# Substitutions in a nanobody against a PFL_4695 family protein

The target was an integrating conjugative element protein of the PFL_4695 family from Pseudomonas borbori.

Target sequence: MLPVSSALLSPGNIAPRALNMPGLRPFFLLGGDPRSLSWLRENAARLRAMGAVGLAVEVADSEALSRIRATAPDLVIVPVNGDDIAARLRISHYPVLVTATRLDQ

Starting nanobody, numbered sequentially: DVQLVESGGGLVQPGGSLRLSCAASGRTSSILLMGWFRQAPGKAREFVVAIFYDGTTVDAVSLEGRFTISRDNAKNTVYLQINSLRPEDTAVYYCASLTREGLLLYLLGGPYDYWGQGTLVTVSS

Predicted starting complex, target first:
Amino acid sequence: MLPVSSALLSPGNIAPRALNMPGLRPFFLLGGDPRSLSWLRENAARLRAMGAVGLAVEVADSEALSRIRATAPDLVIVPVNGDDIAARLRISHYPVLVTATRLDQ
Amino acid sequence: DVQLVESGGGLVQPGGSLRLSCAASGRTSSILLMGWFRQAPGKAREFVVAIFYDGTTVDAVSLEGRFTISRDNAKNTVYLQINSLRPEDTAVYYCASLTREGLLLYLLGGPYDYWGQGTLVTVSS
Repeated sequence: MLPVSSALLSPGNIAPRALNMPGLRPFFLLGGDPRSLSWLRENAARLRAMGAVGLAVEVADSEALSRIRATAPDLVIVPVNGDDIAARLRISHYPVLVTATRLDQ
Repeated sequence: DVQLVESGGGLVQPGGSLRLSCAASGRTSSILLMGWFRQAPGKAREFVVAIFYDGTTVDAVSLEGRFTISRDNAKNTVYLQINSLRPEDTAVYYCASLTREGLLLYLLGGPYDYWGQGTLVTVSS
């Protein structure tokens, strides 16, 4: 349900980090900000190839969500609060791609 | 909090078609996606297709267009249309939903958080 806001997350830089989380399904976090949209356009093919699910963690309304989806219309992107995931994985910024073996931008 | 009820299973001949239904009730507003899985005797349960709350669909395998999911938003019901049925499609078909509350565990490798009881599809001549 919109709006979605995530108090623990903001746009910004993340240093790449190794993970060891067997079974984790690839996913990415993003918002409606220009950094997120540029990142999404640049990475859409990579994200599609791995089957990654997008989590839109800062989305004001349905029009903002539509703009995010229009940037990469063949990706699955759902609006969700990202704070539990951010706390579990110690992430404070988006955009970010998370796989079983690494976290990077 | 979510209940899922499948219907539409039965005995069909090879080459035939069948439409399965899954009606959702309870806290349906928290559903992010609904999907179909199947389990043939002696085999692991496998993903077939899913539809997200916004209508986007995802297929798990090259099923050659034989499996199509659709949704009736007014009825909180999803459908699985199975065409050109083959004996290998014989299985119990399960409807499942993933809610917002189950998303974290799902991403960590867990299952969808709500499941129906299943409906049997038997393909034989």

All structures and effects described here were predicted by computation and judged at the interface, not measured.

Round 1. The nanobody received aspartate in place of Leu32 in CDR1, with phenylalanine in place of Tyr106 and isoleucine in place of Leu108 in CDR3. Leu32 had rested against target Val80, Tyr106 had packed and hydrogen-bonded with target Arg25, and Leu108 had only grazed the surface. The variant ranked far worse and could not be placed reliably. A charge beside valine may have been costly, but no substitution was isolated.

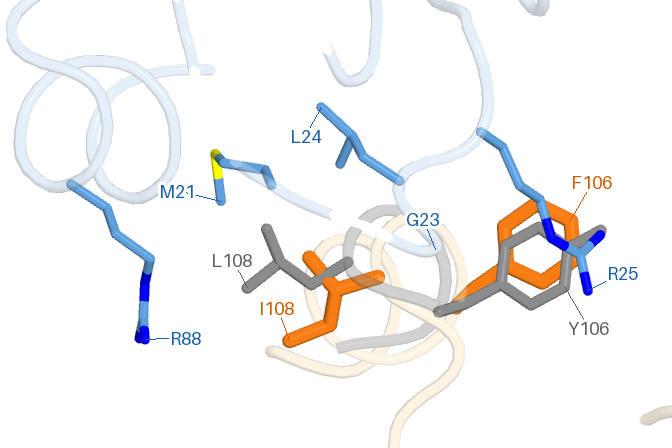
Ile108 and Phe106 near target Leu24, Arg25 and Arg88, with old side chains gray, new ones orange and target residues blue. Dashes in these pictures mark polar contacts in a single prediction; a bond that most other predictions lack is treated as absent in the text.

Round 2. Isoleucine went in place of Leu107, a CDR3 residue that paired backbones with target Arg25 and leaned on target Phe27. The predicted effect was negative. Isoleucine kept both interactions and also reached target Leu55, so the contacts did not explain the loss.

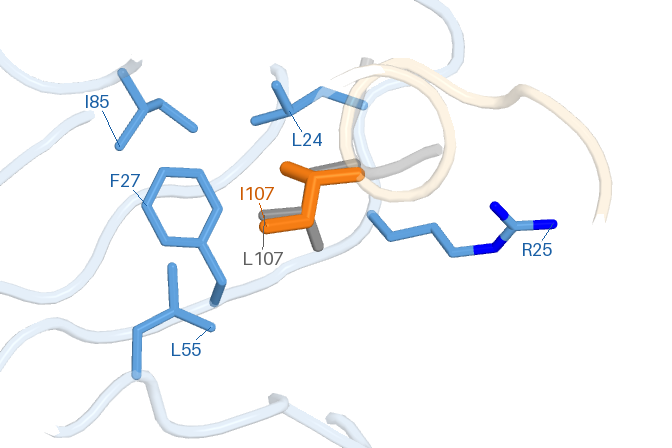
Isoleucine in place of Leu107, beside target Arg25, Phe27 and Leu55.

Round 3. Tyrosine in place of Leu32, the neighbor of target Val80, accompanied threonine in place of Met34, which had no consistent target contact. This design ranked better and became the template. Tyr32 reached target Met1 and Val78 and hydrogen-bonded to the Pro79 backbone, while binder Thr56 gained a hydrogen bond to target Arg69. Tyrosine's reach plausibly helped, although Thr34, still out of contact, may have contributed indirectly.

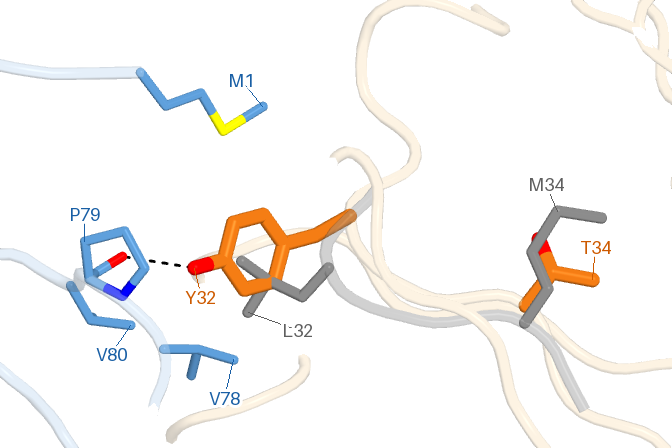
Tyrosine in place of Leu32 and threonine in place of Met34, with target Met1, Val78, Pro79 and Val80.

Round 4. Next came phenylalanine in place of Leu107, which now lay against target Phe27 and Leu55 while pairing with Arg25. The substitution was predicted to destabilize the complex greatly. The nanobody shifted, and the ring met target Val53 and Leu55 but gave up Phe27 and the backbone bond. This template apparently could not fit the ring and keep that anchor.

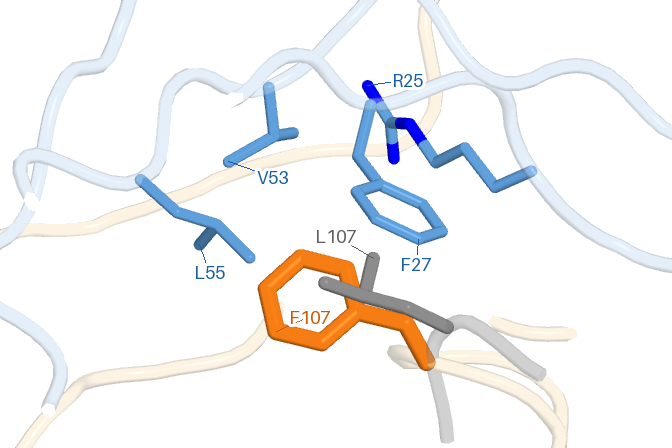
Phenylalanine in place of Leu107, among target Arg25, Phe27, Val53 and Leu55.

Round 5. Aspartate was tried in place of Leu105, a CDR3 residue that merely brushed target Arg88. The ranking was essentially unchanged, and the template stayed. Asp105 formed a salt bridge with Arg88, but binder Arg100 left target Val80. The new ion pair may only have repaid the cost of shedding water.

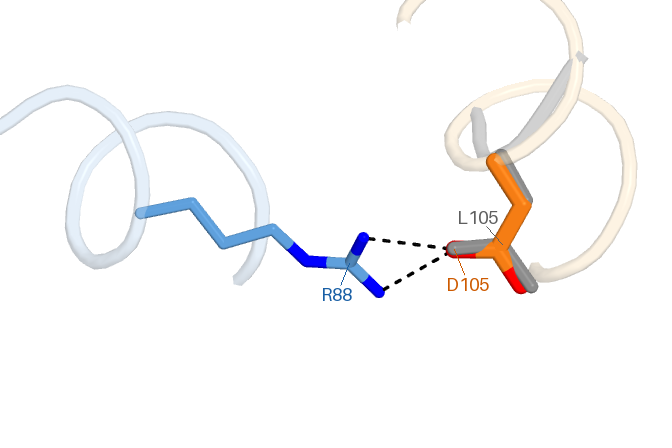
Aspartate in place of Leu105, next to target Arg88.

Round 6. This round combined valine in place of Thr56 in CDR2, phenylalanine in place of Leu105 and valine in place of Leu107. The old residues had, respectively, hydrogen-bonded to target Arg69, skimmed Arg88 and engaged Arg25, Phe27 and Leu55. The variant was expected to be a much weaker binder, and no dependable pose emerged. Losing the threonine hydroxyl and shortening residue 107 could both have hurt.

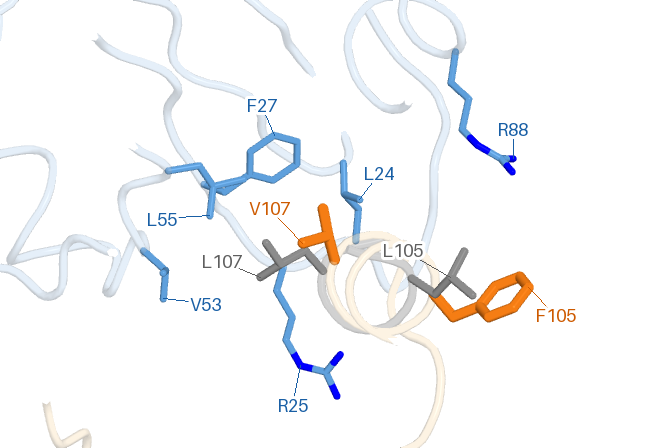
Val107 and Phe105, with target Arg25, Phe27, Leu55 and Arg88.

Round 7. CDR3 took alanine in place of Arg100, which lay against target Met1 and Val80, and leucine in place of Gly109, which lightly touched target Gly23, Leu24 and Arg25. The predicted effect was strongly negative, with the binding position left uncertain. Alanine lacks arginine's reach, and the loop may have needed glycine's flexibility.

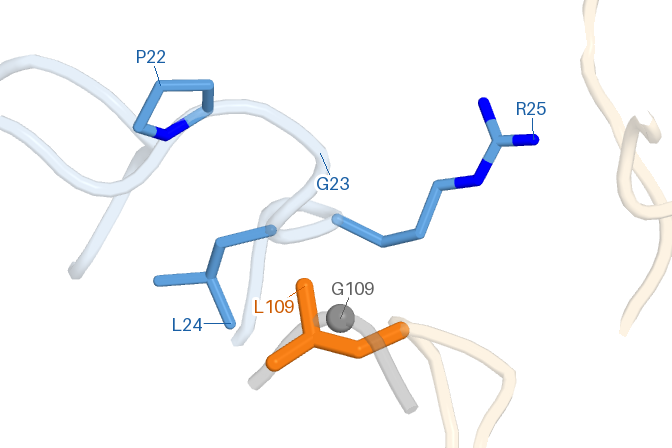
Leucine in place of Gly109, near target Gly23, Leu24 and Arg25.

Round 8. The single substitution was serine in place of Tyr32, the residue spanning target Met1, Val78 and Pro79. It ranked far worse. Ser32 made no lasting contact, and binder Leu108 came away from target Leu24. A small polar side chain was probably unable to cover this hydrophobic surface.

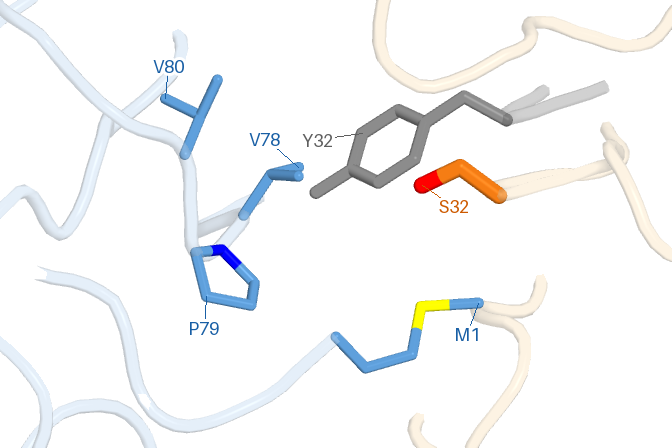
Serine in place of Tyr32, facing target Met1, Val78, Pro79 and Val80.

Round 9. Isoleucine in place of Leu107 was tested on the Tyr32 template, where the leucine engaged target Arg25, Phe27 and Leu55. It was predicted to destabilize the complex. Those contacts survived, though binder Arg100 lost target Val80. With round 2, this suggested that branching close to the backbone suited the position poorly.

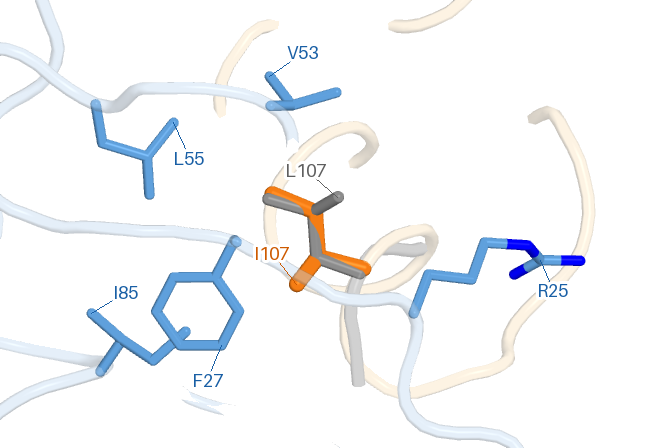
Isoleucine in place of Leu107, with target Arg25, Phe27 and Leu55.

Round 10. Three substitutions came together: leucine in place of Tyr32, serine in place of Gly102 in CDR3 and phenylalanine in place of Leu107. Tyr32 had covered target Met1, Val78 and Pro79, Gly102 had no regular partner, and Leu107 had held target Arg25, Phe27 and Leu55. The result was expected to be a stronger binder and became the template.

The pose shifted, and Phe107 touched target Phe27, Val53 and Leu55 while retaining the Arg25 backbone bond. Leu32 only grazed target Val80 and Ser102 stayed out of contact, but binder Tyr53 took over the hydrogen bond to target Pro79. Given round 4, the ring seemed to need Leu32, Ser102 or both to settle properly.

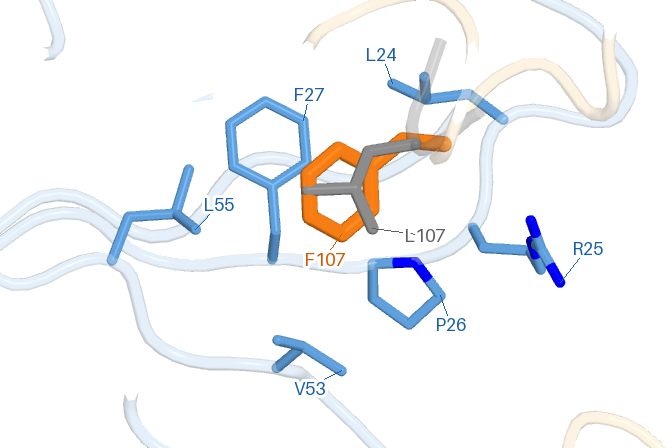
Phenylalanine in place of Leu107, surrounded by target Arg25, Phe27, Val53 and Leu55.

Round 11. CDR2 received isoleucine in place of Phe52 and aspartate in place of Thr56. Both old residues had packed against target Val78, and Thr56 had also hydrogen-bonded to target Arg69. The pair ranked far worse. In an altered pose, Ile52 touched target Val76 and Val78, Asp56 found no steady partner, and binder Tyr53 lost its bond to Pro79. Aspartate perhaps could not reproduce threonine's combined polar and nonpolar role.

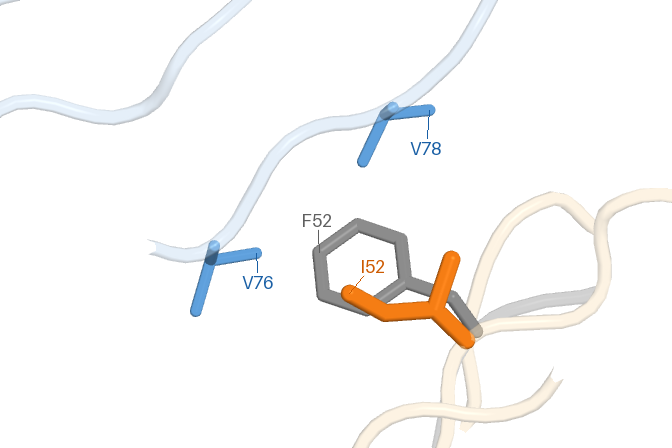
Isoleucine in place of Phe52 near target Val76 and Val78, with the old binder laid onto the new pose.

Round 12. Phenylalanine alone went in place of Tyr106, which lay along target Arg25 and bonded to it through the binder's backbone. This was predicted to stabilize the complex and was carried forward. Phe106 kept the packing without the hydrogen bond, and binder Phe107 gained target Leu24. The hydroxyl was apparently dispensable, and its removal may have let the loop seat more closely.

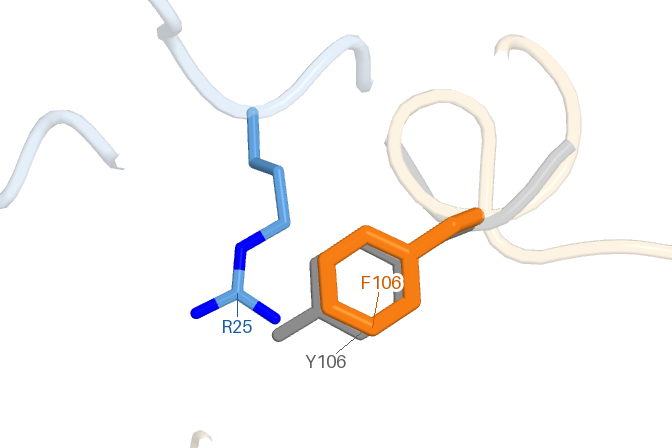
Phenylalanine in place of Tyr106, against target Arg25.

Round 13. Asparagine in place of Asp54 in CDR2 was paired with tyrosine in place of Phe107. Asp54 had formed a salt bridge with target Arg69 and touched Pro79, while Phe107 had contacted target Leu24, Arg25, Phe27, Val53 and Leu55. The predicted effect was strongly negative. As the nanobody moved, Asn54 bonded to the target Leu75 backbone instead, and Tyr107 lost Leu24, Leu55 and the backbone pairing. Either the missing charge or a hydroxyl in a hydrophobic pocket could have been responsible.

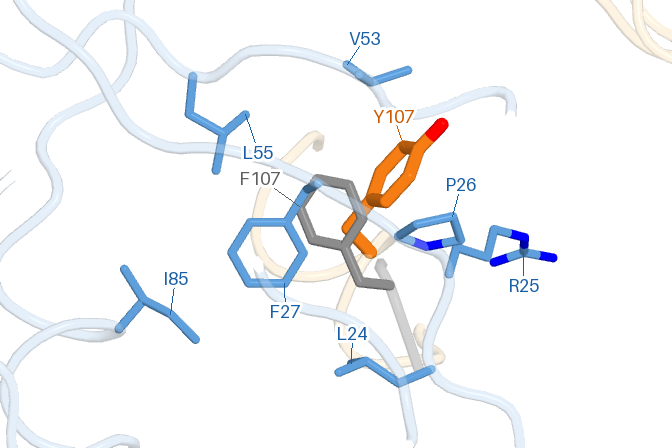
Tyrosine in place of Phe107, among target Leu24, Arg25, Phe27, Val53 and Leu55.

Round 14. The substitutions were methionine in place of Leu32, serine in place of Glu101 in CDR3 and methionine in place of Phe107. Leu32 had touched target Val80, the Glu101 backbone had bonded to target Arg88, and Phe107 had filled the pocket by target Phe27. A much weaker binder was expected. Met32 made no stable contact, Ser101 bonded to the target Asn81 backbone, and Met107 kept only Leu24. The vacated pocket was a likely contributor.

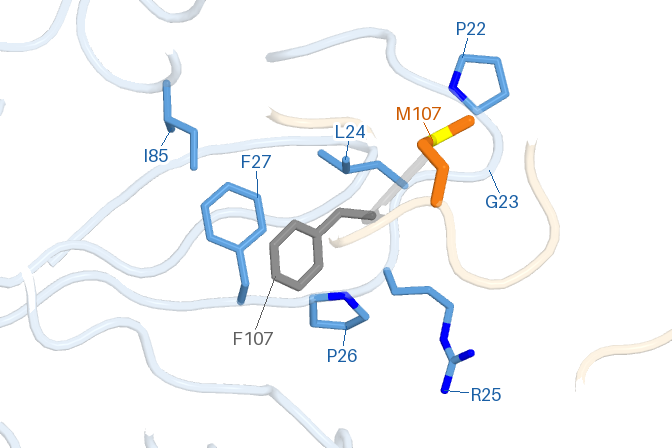
Methionine in place of Phe107, near target Leu24, Arg25 and Phe27.

Round 15. Lysine went in place of Arg100, now only glancing off target Asp84, and histidine in place of Phe106, which rested on target Arg25. The variant ranked far worse, with no trustworthy pose. A smaller, more polar ring may have packed poorly against arginine, though lysine's share was unknown.

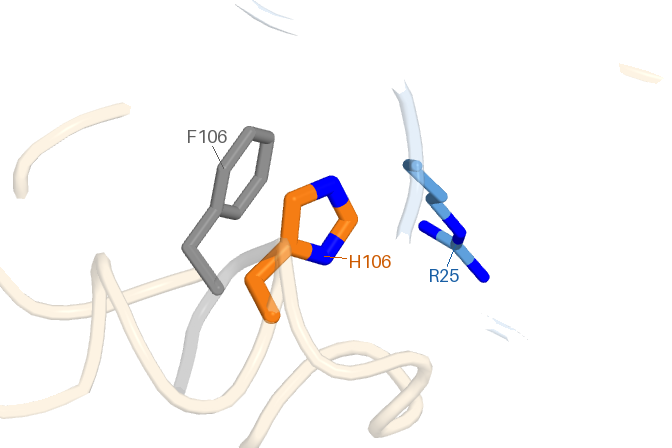
Histidine in place of Phe106, beside target Arg25.

Round 16. Valine in place of Asp54, the partner of target Arg69, came with aspartate in place of Phe107, the occupant of the pocket by target Phe27. The pair was predicted to destabilize the complex severely, and its placement was unresolved. Removing a salt bridge while putting a charge among hydrophobic residues was probably too costly.

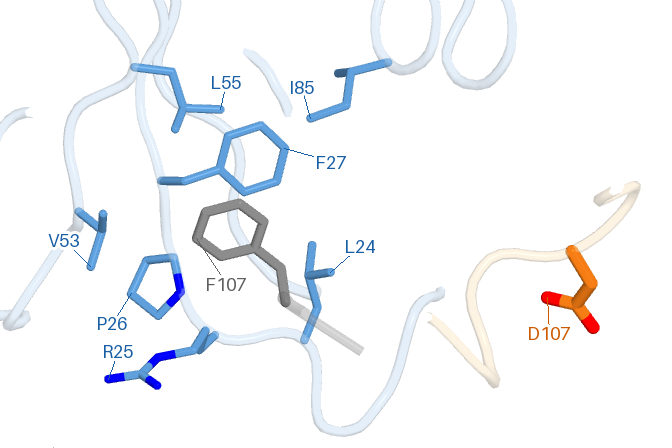
Aspartate in place of Phe107 near target Arg25, Phe27, Val53 and Leu55, with the variant laid onto the earlier pose.

The best design was that of round 12, which ranked far better than the start and had a confidently predicted interface. It carried Thr34, Ser102, Phe106 and Phe107, with Leu32 restored.

Final sequence: DVQLVESGGGLVQPGGSLRLSCAASGRTSSILLTGWFRQAPGKAREFVVAIFYDGTTVDAVSLEGRFTISRDNAKNTVYLQINSLRPEDTAVYYCASLTRESLLLFFLGGPYDYWGQGTLVTVSS

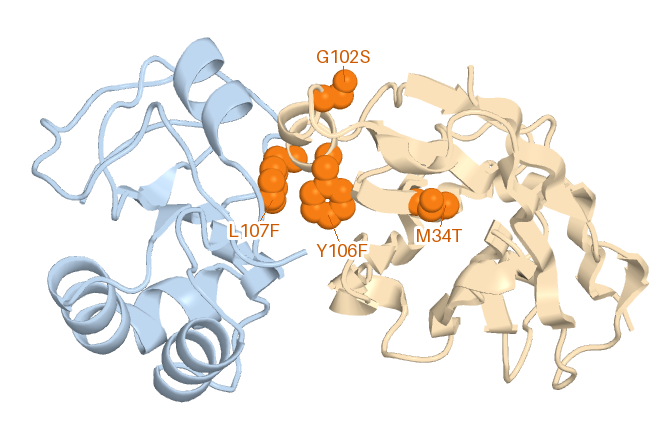
The final complex, with the target pale blue, the nanobody pale orange and side chains differing from the start as orange spheres.

The predictions favored a hydrophobic CDR3. Binder Phe107 lay against the target's Phe27, Val53 and Leu55 strands and paired backbones with Arg25, an arrangement favored only in designs with Leu32 and Ser102. Phenylalanine at binder position 106 covered target Arg25, while binder Leu103, Leu104 and Leu108 covered target Val80, Ile85, Leu89 and Leu24. In CDR2, the favored designs kept Asp54 and Thr56 on the target's helical Arg69, and aromatic Phe52 and Tyr53 on target Val78 and Pro79. Binder position 32 suited leucine or tyrosine, depending on the other substitutions.

The predictions disfavored isoleucine at binder position 107 and serine at 32, and gave no reward for an added salt bridge to target Arg88. Polar residues at 107, loss of the Asp54 charge and replacement of Thr56 or Arg100 also looked unfavorable, although these were tested only in combination.